Engineer: The target is electron transport complex subunit RsxG from a Synergistales bacterium: MGYNLTVTPKGYGGLIEMVVGIDDEGKLIDIKILSHTETPGLGAKAADPAFSDQFEKKNVDRIVITKSAPTEENEVQAISGATITSSAVADGVNTALEYWSKNLKGEGNK

The starting nanobody, numbered sequentially along its chain, is: QVQLVESGGGSVQAGGSLRLSCAASGQTFSVKQYGWFRQAPGKEREGVAALDVFYNVSYYADSVKGRFTVSLDNAKNTVYLQMNSLKPEDTALYYCAAALPTSGSPLSPSNYDYWGQGTQVTVSA

In silico complex, binder last:
């Protein structure tokens, strides 16, 4: 059980429309990119499993983008050459996590 | 005081699209969240889509996911519901609603403080 929250962070080419899945306990389940105008071969790879699967099943309050291989649960590796797009997707996830924490957590509990 | 006026309803064949508008006026600065609700004859009012104004986060009923999109034009104080791939079961009176700051489910009618009069959507097979 949980919530599929739609967010529209600003990417490099325009707004990125994406869904963030968060369960009843606040765990990040997954993301899905719905639409974008990011650069083919660069930011457009945000929709590829190699990038988007990194967001699955994370028990974190916040996602941080790294250029290196991730070493912590809250780290997601950027798309090579597309740090702006990668950061925008993480911003969307972090917005959804904060919204959940402030508005949905425990049916009114913190 | 917030006033809400819906428009854009009508008749369409299954598979078609409609865009509903909801013009908000009055103390719109106070609105935390806008919602779209619908009510078919003999049924209870149900939440369709909601949009949090501050976070720009939207949430949808399972029955409309991937087909409906809620959005807000802050400059016009107008909330939209883009309805694509319409089905006969989408036939209903559609209401726009506005909620002042509060916690709770975005699709619960009890969390909304101001309501429009509704606009009819009819989808024929």
């Amino acid at each position: 059980m949980g919530y599929n929250l739609t967010v529209t962070p600003k990417g490099y080419g325009g707004l990125i429309e994406m869904v963030v899945g968060i369960d009843d306990e606040g765990k990040l389940i997954d993301i899905k990119i719905l639409s974008h105008t990011e650069t083919p071969g660069l930011g457009a790879k945000a929709a590829d499993p190699a990038f988007s699967d990194q967001f699955e099943k994370k028990n974190v309050d916040r996602i941080v983008i790294t250029k290196s291989a991730p070493t912590e649960e809250n780290e997601v590796q950027a798309i090579s050459g597309a740090t702006i797009t990668s950061s925008a997707v993480a911003d969307g996830v972090n917005t959804a996590l904060e919204y959940w924490s402030k508005n949905l957590k425990g049916e009114g509990n913190k | 005081q917030v006033q809400l006026v819906e428009s854009g309803g009508g008749s369409v064949q299954a598979g078609g699209s409609l865009r509903l508008s909801c013009a908000a006026s009055g103390q719109t600065f106070s609105v935390k969240q806008y919602g779209w609700f619908r009510q078919a004859p003999g049924k209870e009012r149900e939440g369709v889509a909601a949009l949090d104004v501050f976070y720009n986060v939207s949430y949808y009923a399972d029955s409309v996911k991937g087909r409906f999109t809620v959005s807000l034009d802050n400059a016009k104080n107008t909330v939209y519901l883009q309805m694509n791939s319409l089905k006969p079961e989408d036939t209903a009176l559609y209401y726009c609603a506005a909620a002042l700051p509060t916690s709770g489910s975005p699709l619960s009618p009890s969390n909304y403080d101001y309501w429009g009069q509704g606009t009819q959507v009819t989808v024929s097979a």

Analyst: Every structure and binding outcome here comes from computation, not from experimental measurement.

Engineer: What does D52I in CDR2 do?

Analyst: Predicted affinity is lower. Binder Asp52 rests against Tyr99 on the target's helix, and with isoleucine the complex cannot be placed reliably. A greasy residue might seem a natural partner for that ring, but the site may need aspartate's polarity or shape. The starting design stays the baseline.

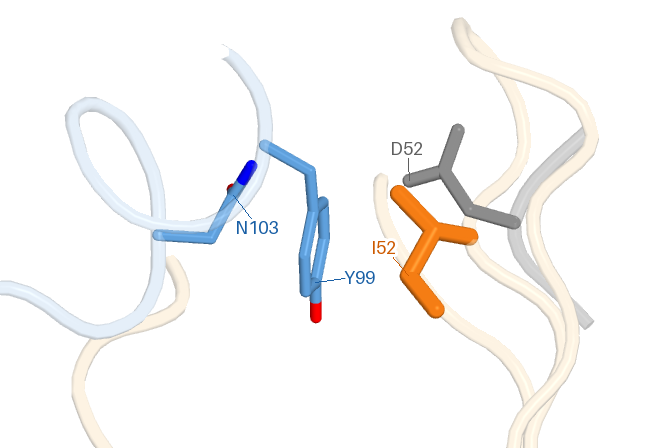
D52I beside target Tyr99 and Asn103, with the old side chain gray, the new one orange and target residues blue. In every panel, a dashed line is a polar contact in that particular model; the text counts only contacts that most of the models share.

Engineer: And S58N, also in CDR2?

Analyst: It is predicted to bind worse, so it is dropped. Binder Ser58 hydrogen-bonds backbone to backbone with Thr6 on a target strand. Asparagine could in principle do the same, but its pose is uncertain, leaving the cause unclear.

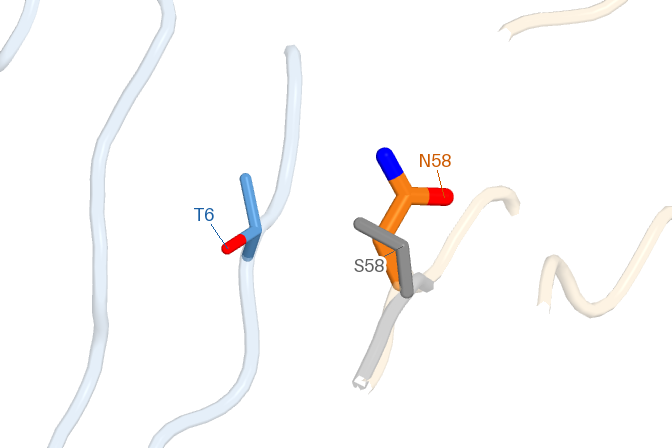
S58N with target Thr6.

Engineer: How does S103K in CDR3 fare?

Analyst: Predicted affinity is much higher. Binder Ser103 only grazes target Lys102 and Asn103, whereas the longer lysine lies against target Asn103 and reaches Glu107. Its length, and a positive charge near that acidic loop residue, probably both help. S103K enters the baseline.

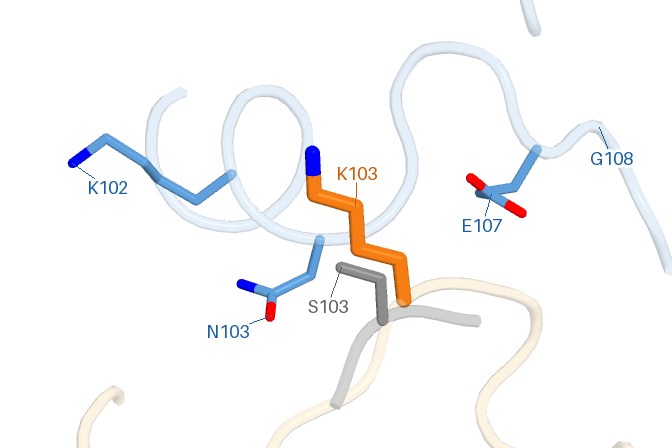
S103K with target Lys102, Asn103, Glu107 and Gly108.

Engineer: What about S58Y?

Analyst: The mutation is computed to be unfavorable, and Ser58 stays. Tyrosine preserves the backbone bond to target Thr6 and adds contact with that residue, but binder Asn56 loses its hydrogen bond to target Thr8. The ring may shift the loop, so extra contact need not be a gain.

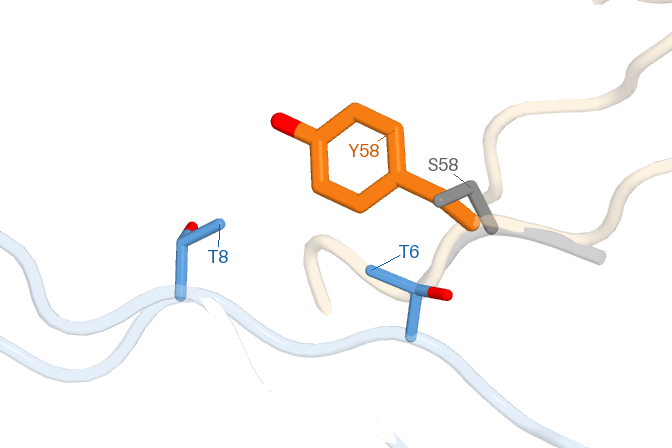
S58Y with target Thr6 and Thr8.

Engineer: What happens with S108R in CDR3?

Analyst: This design is predicted to bind better and becomes the baseline. Binder Ser108 hardly reaches target Lys110, while arginine lies along it and hydrogen-bonds to the backbone of target Asn109. Binder Ser105 also gains a backbone bond with Lys110. Arginine's reach seems to secure the end of the target chain, despite the like charges.

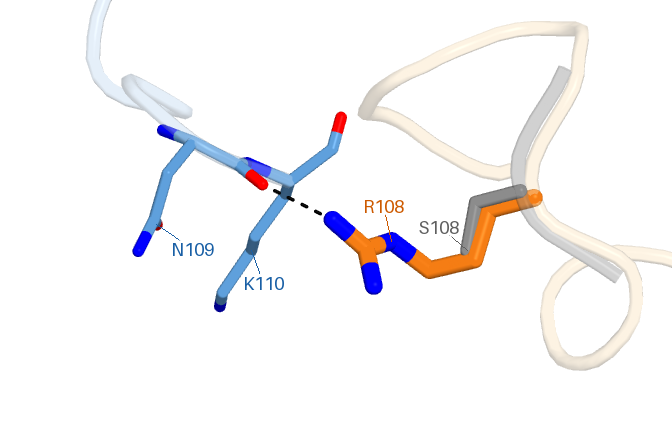
S108R with target Asn109 and Lys110.

Engineer: Nearby in that loop, what does G104Q do?

Analyst: Predicted affinity is far lower, and the baseline stands. Binder Gly104 forms a backbone hydrogen bond with target Asn103, but glutamine merely brushes target Asn103 and Leu104. Binder Lys103 also loses its hold on Asn103, and binder Ser105 its bond to target Lys110. Glycine's small size or flexibility probably lets the whole loop sit close.

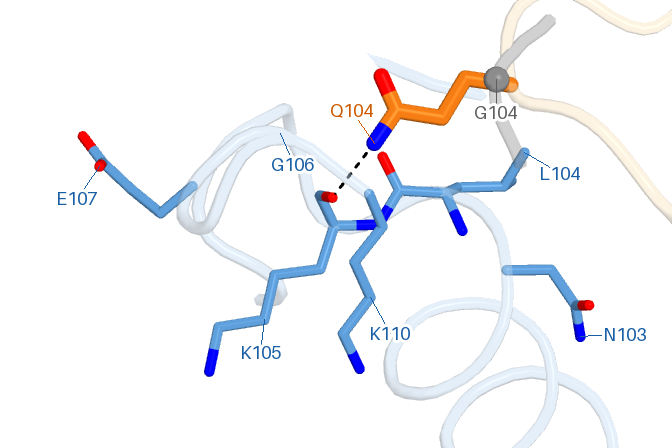
G104Q with the target stretch from Asn103 to Glu107, plus Lys110.

Engineer: How does the CDR2 combination Y55F/S58W/Y59R come out?

Analyst: It is predicted to bind much worse and is set aside. In the baseline, Tyr55 lies over target Thr95, Glu98 and Tyr99, Ser58 pairs with target Thr6, and Tyr59 covers target Tyr3, Asn4 and Leu5. The variant has no dependable pose. With helix and strand contacts altered together, no single mutation can be blamed.

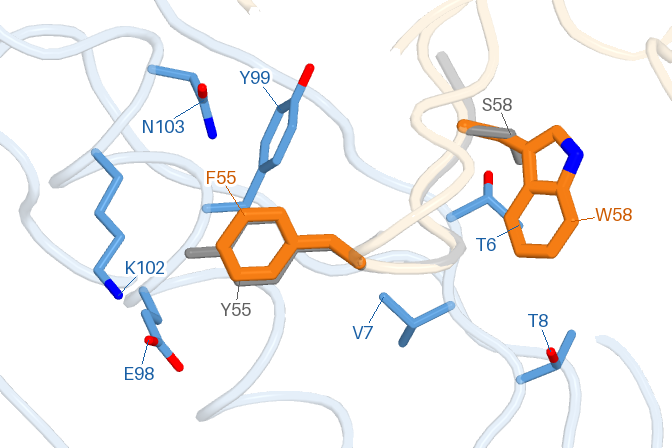
Y55F and S58W with target Thr6 to Thr8, Glu98, Tyr99, Lys102 and Asn103.

Engineer: And Y55Q alone?

Analyst: It is computed to be strongly unfavorable, so Tyr55 remains. The binder's ring offers a broad surface to target Thr95, Glu98 and Tyr99, and with glutamine the binding mode becomes uncertain. A flexible amide probably cannot cover that helix face as well.

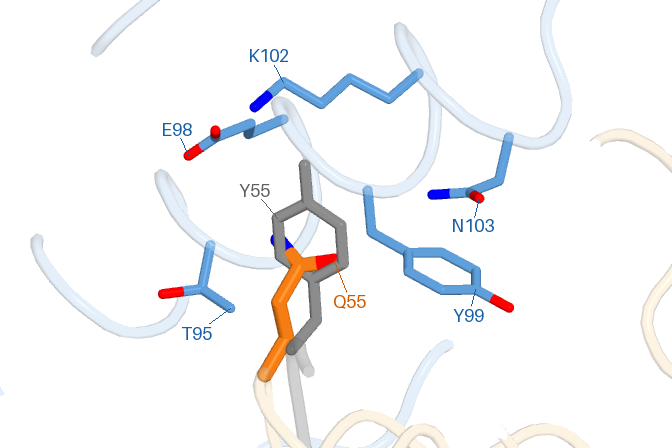
Y55Q with target Thr95, Glu98, Tyr99, Lys102 and Asn103.

Engineer: What comes of V31I/N56G/K103R, across all three loops?

Analyst: Predicted affinity is about the same, and the baseline is kept. Binder Arg103 retains lysine's contacts with target Asn103 and Glu107, adding a salt bridge to Glu107 and hydrogen bonds to the backbone of target Lys102 and Lys105. Binder Gly56 gives up the bond to target Thr8 and only skims Thr6. Neither residue at binder position 31 makes steady contact. Gains and losses may cancel, or each may be small.

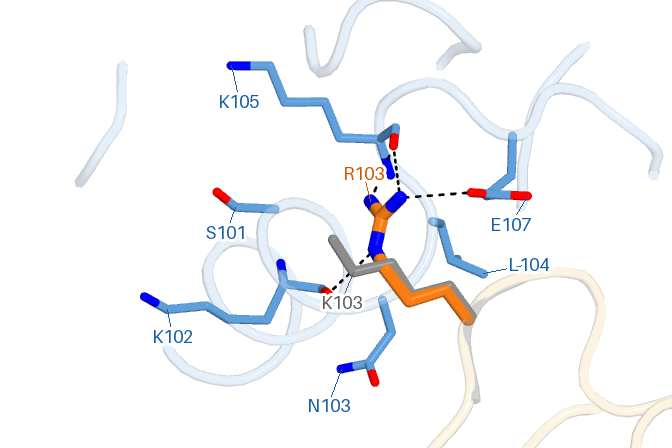
K103R with the target stretch from Ser101 to Lys105, plus Glu107.

Engineer: Where does Y55H/S58G/R108I land?

Analyst: Predicted affinity is much lower, so none of it is retained. These mutations replace the binder's tyrosine on the helix, its serine beside target Thr6 and its arginine at target Asn109 and Lys110. No trustworthy pose emerges, and their effects cannot be separated.

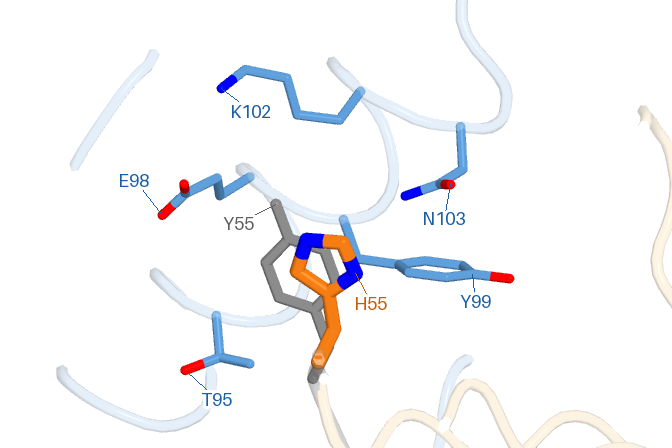
Y55H, laid onto the earlier design's pose, with target Thr95, Glu98, Tyr99, Lys102 and Asn103.

Engineer: What does Y55N give?

Analyst: The design is predicted to bind far worse, leaving the baseline unchanged. As with glutamine, the pose is unreliable once the ring leaves target Thr95, Glu98 and Tyr99. Both amides can hydrogen-bond, which suggests that polarity alone cannot replace tyrosine here.

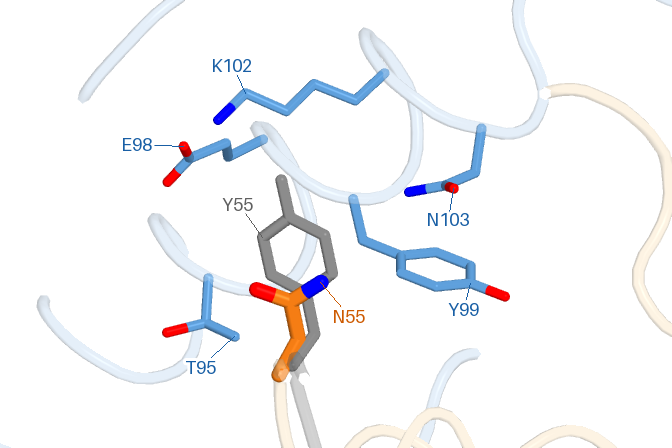
Y55N with target Thr95, Glu98, Tyr99, Lys102 and Asn103.

Engineer: How about D52G/Y55E/G104Y?

Analyst: The set is computed to be highly unfavorable and is discarded. It removes the binder side chain at position 52 that meets target Tyr99, introduces an acid where Tyr55 meets target Glu98, and adds bulk where Gly104 bonds to target Asn103. Any of these could hurt, but the pose is too uncertain to tell.

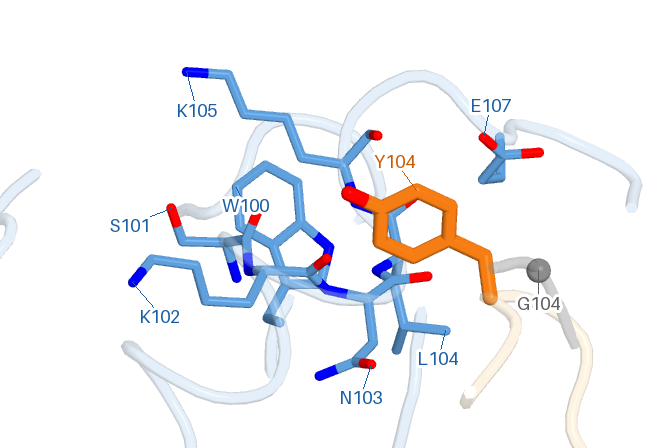
G104Y, laid onto the earlier design's pose, with target Trp100 to Lys105 and Glu107.

Engineer: What is the outcome for F29S/N56G/S105Y?

Analyst: Predicted affinity is higher, and all three join the baseline. In CDR3, binder Tyr105 trades serine's backbone bond with target Lys110 for side-chain contact with both Lys110 and Tyr3. Binder Gly56 loses the bond to target Thr8 and lightly touches Thr6 and Val7, while binder Tyr59 loses contact with target Asn4. Position 29 in CDR1 has no steady contact before or after. A ring bridging the two ends of the target chain is a plausible explanation, but no variant isolates it.

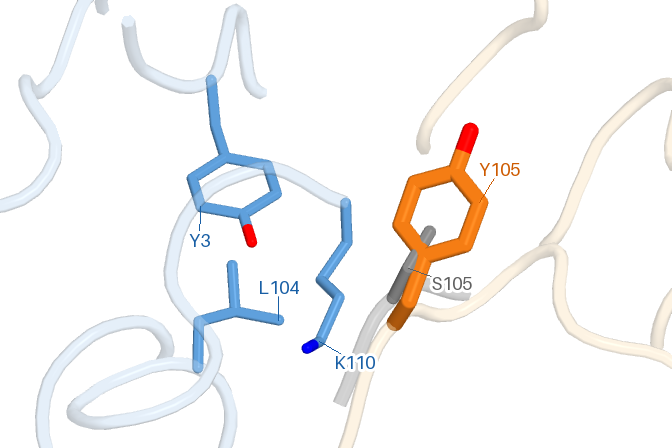
S105Y with target Tyr3, Leu104 and Lys110.

Engineer: What follows from V57I/Y59S/G104Y?

Analyst: It is predicted to bind much worse, and the baseline holds. Binder Val57 sits between target Leu5 and Tyr99, Tyr59 leans on target Tyr3, and Gly104 bonds to target Asn103. The variant yields no reliable arrangement. Replacing the glycine again is suspect, given G104Q, but the CDR2 mutations could matter too.

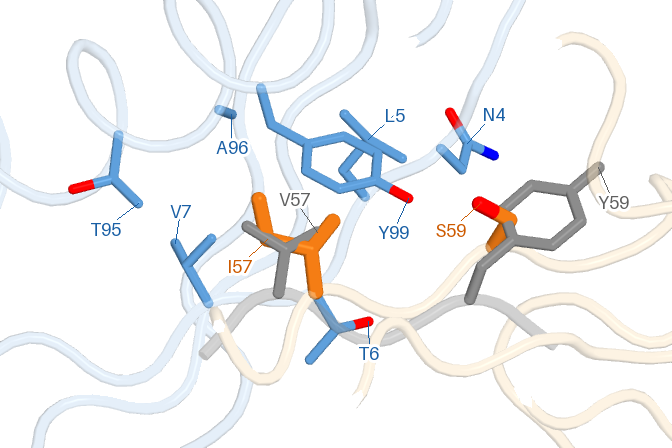
V57I and Y59S with target Asn4 to Val7, Thr95, Ala96 and Tyr99.

Engineer: What does K103I do?

Analyst: Predicted affinity is far lower, so lysine stays. In this baseline, binder Lys103 makes only light contact with target Lys102, Asn103 and Glu107. Isoleucine still brushes the first two but misses Glu107, and binder Gln33 gains a hydrogen bond to target Tyr99. These modest shifts hardly explain so large a drop, though losing the positive charge near Glu107 may.

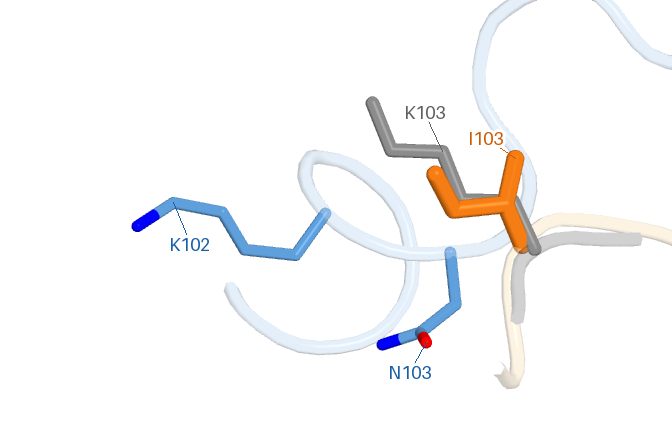
K103I with target Lys102 and Asn103.

Engineer: And V31I by itself, in CDR1?

Analyst: Predicted affinity is essentially unchanged, and the mutation is not adopted. Neither valine nor isoleucine engages the target steadily, so the extra carbon apparently has nothing to meet.

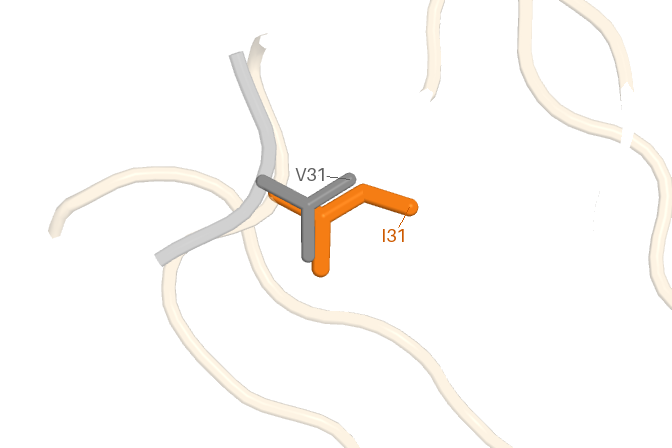
V31I, with no target residue close enough to be drawn.

Engineer: Which design is best overall?

Analyst: The one carrying F29S/N56G/S103K/S105Y/S108R. It is predicted to bind far better than the start, with a confidently modelled interface. Its sequence is: QVQLVESGGGSVQAGGSLRLSCAASGQTSSVKQYGWFRQAPGKEREGVAALDVFYGVSYYADSVKGRFTVSLDNAKNTVYLQMNSLKPEDTALYYCAAALPTKGYPLRPSNYDYWGQGTQVTVSA

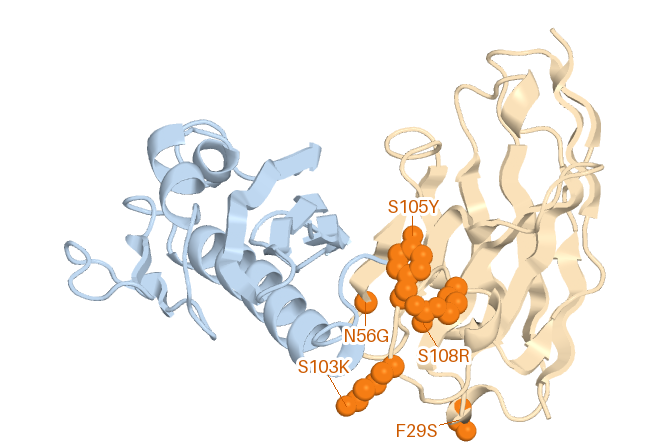
The final complex, with the target pale blue, the binder pale orange and side chains that differ from the start as orange spheres.

Engineer: What does this target want from a binder?

Analyst: The predictions favor a CDR2 that spans the target's helix and strand. That means binder Tyr55 over target Thr95, Glu98 and Tyr99, with Asp52 against Tyr99 and Val57 between Tyr99 and Leu5. Along the strand, a small Ser58 pairs with target Thr6, and Tyr59 meets target Tyr3. In CDR1, binder Lys32 hydrogen-bonds to target Asn103.

In CDR3, they favor a long, positive side chain at binder position 103 near target Glu107, glycine at 104 for the backbone bond to target Asn103, and arginine at 108 along target Lys110. Tyrosine at 105, against target Tyr3 and Lys110, is supported only in combination.

They disfavor amides in place of binder Tyr55, isoleucine at 52 or 103, larger residues at 58, and replacing Gly104.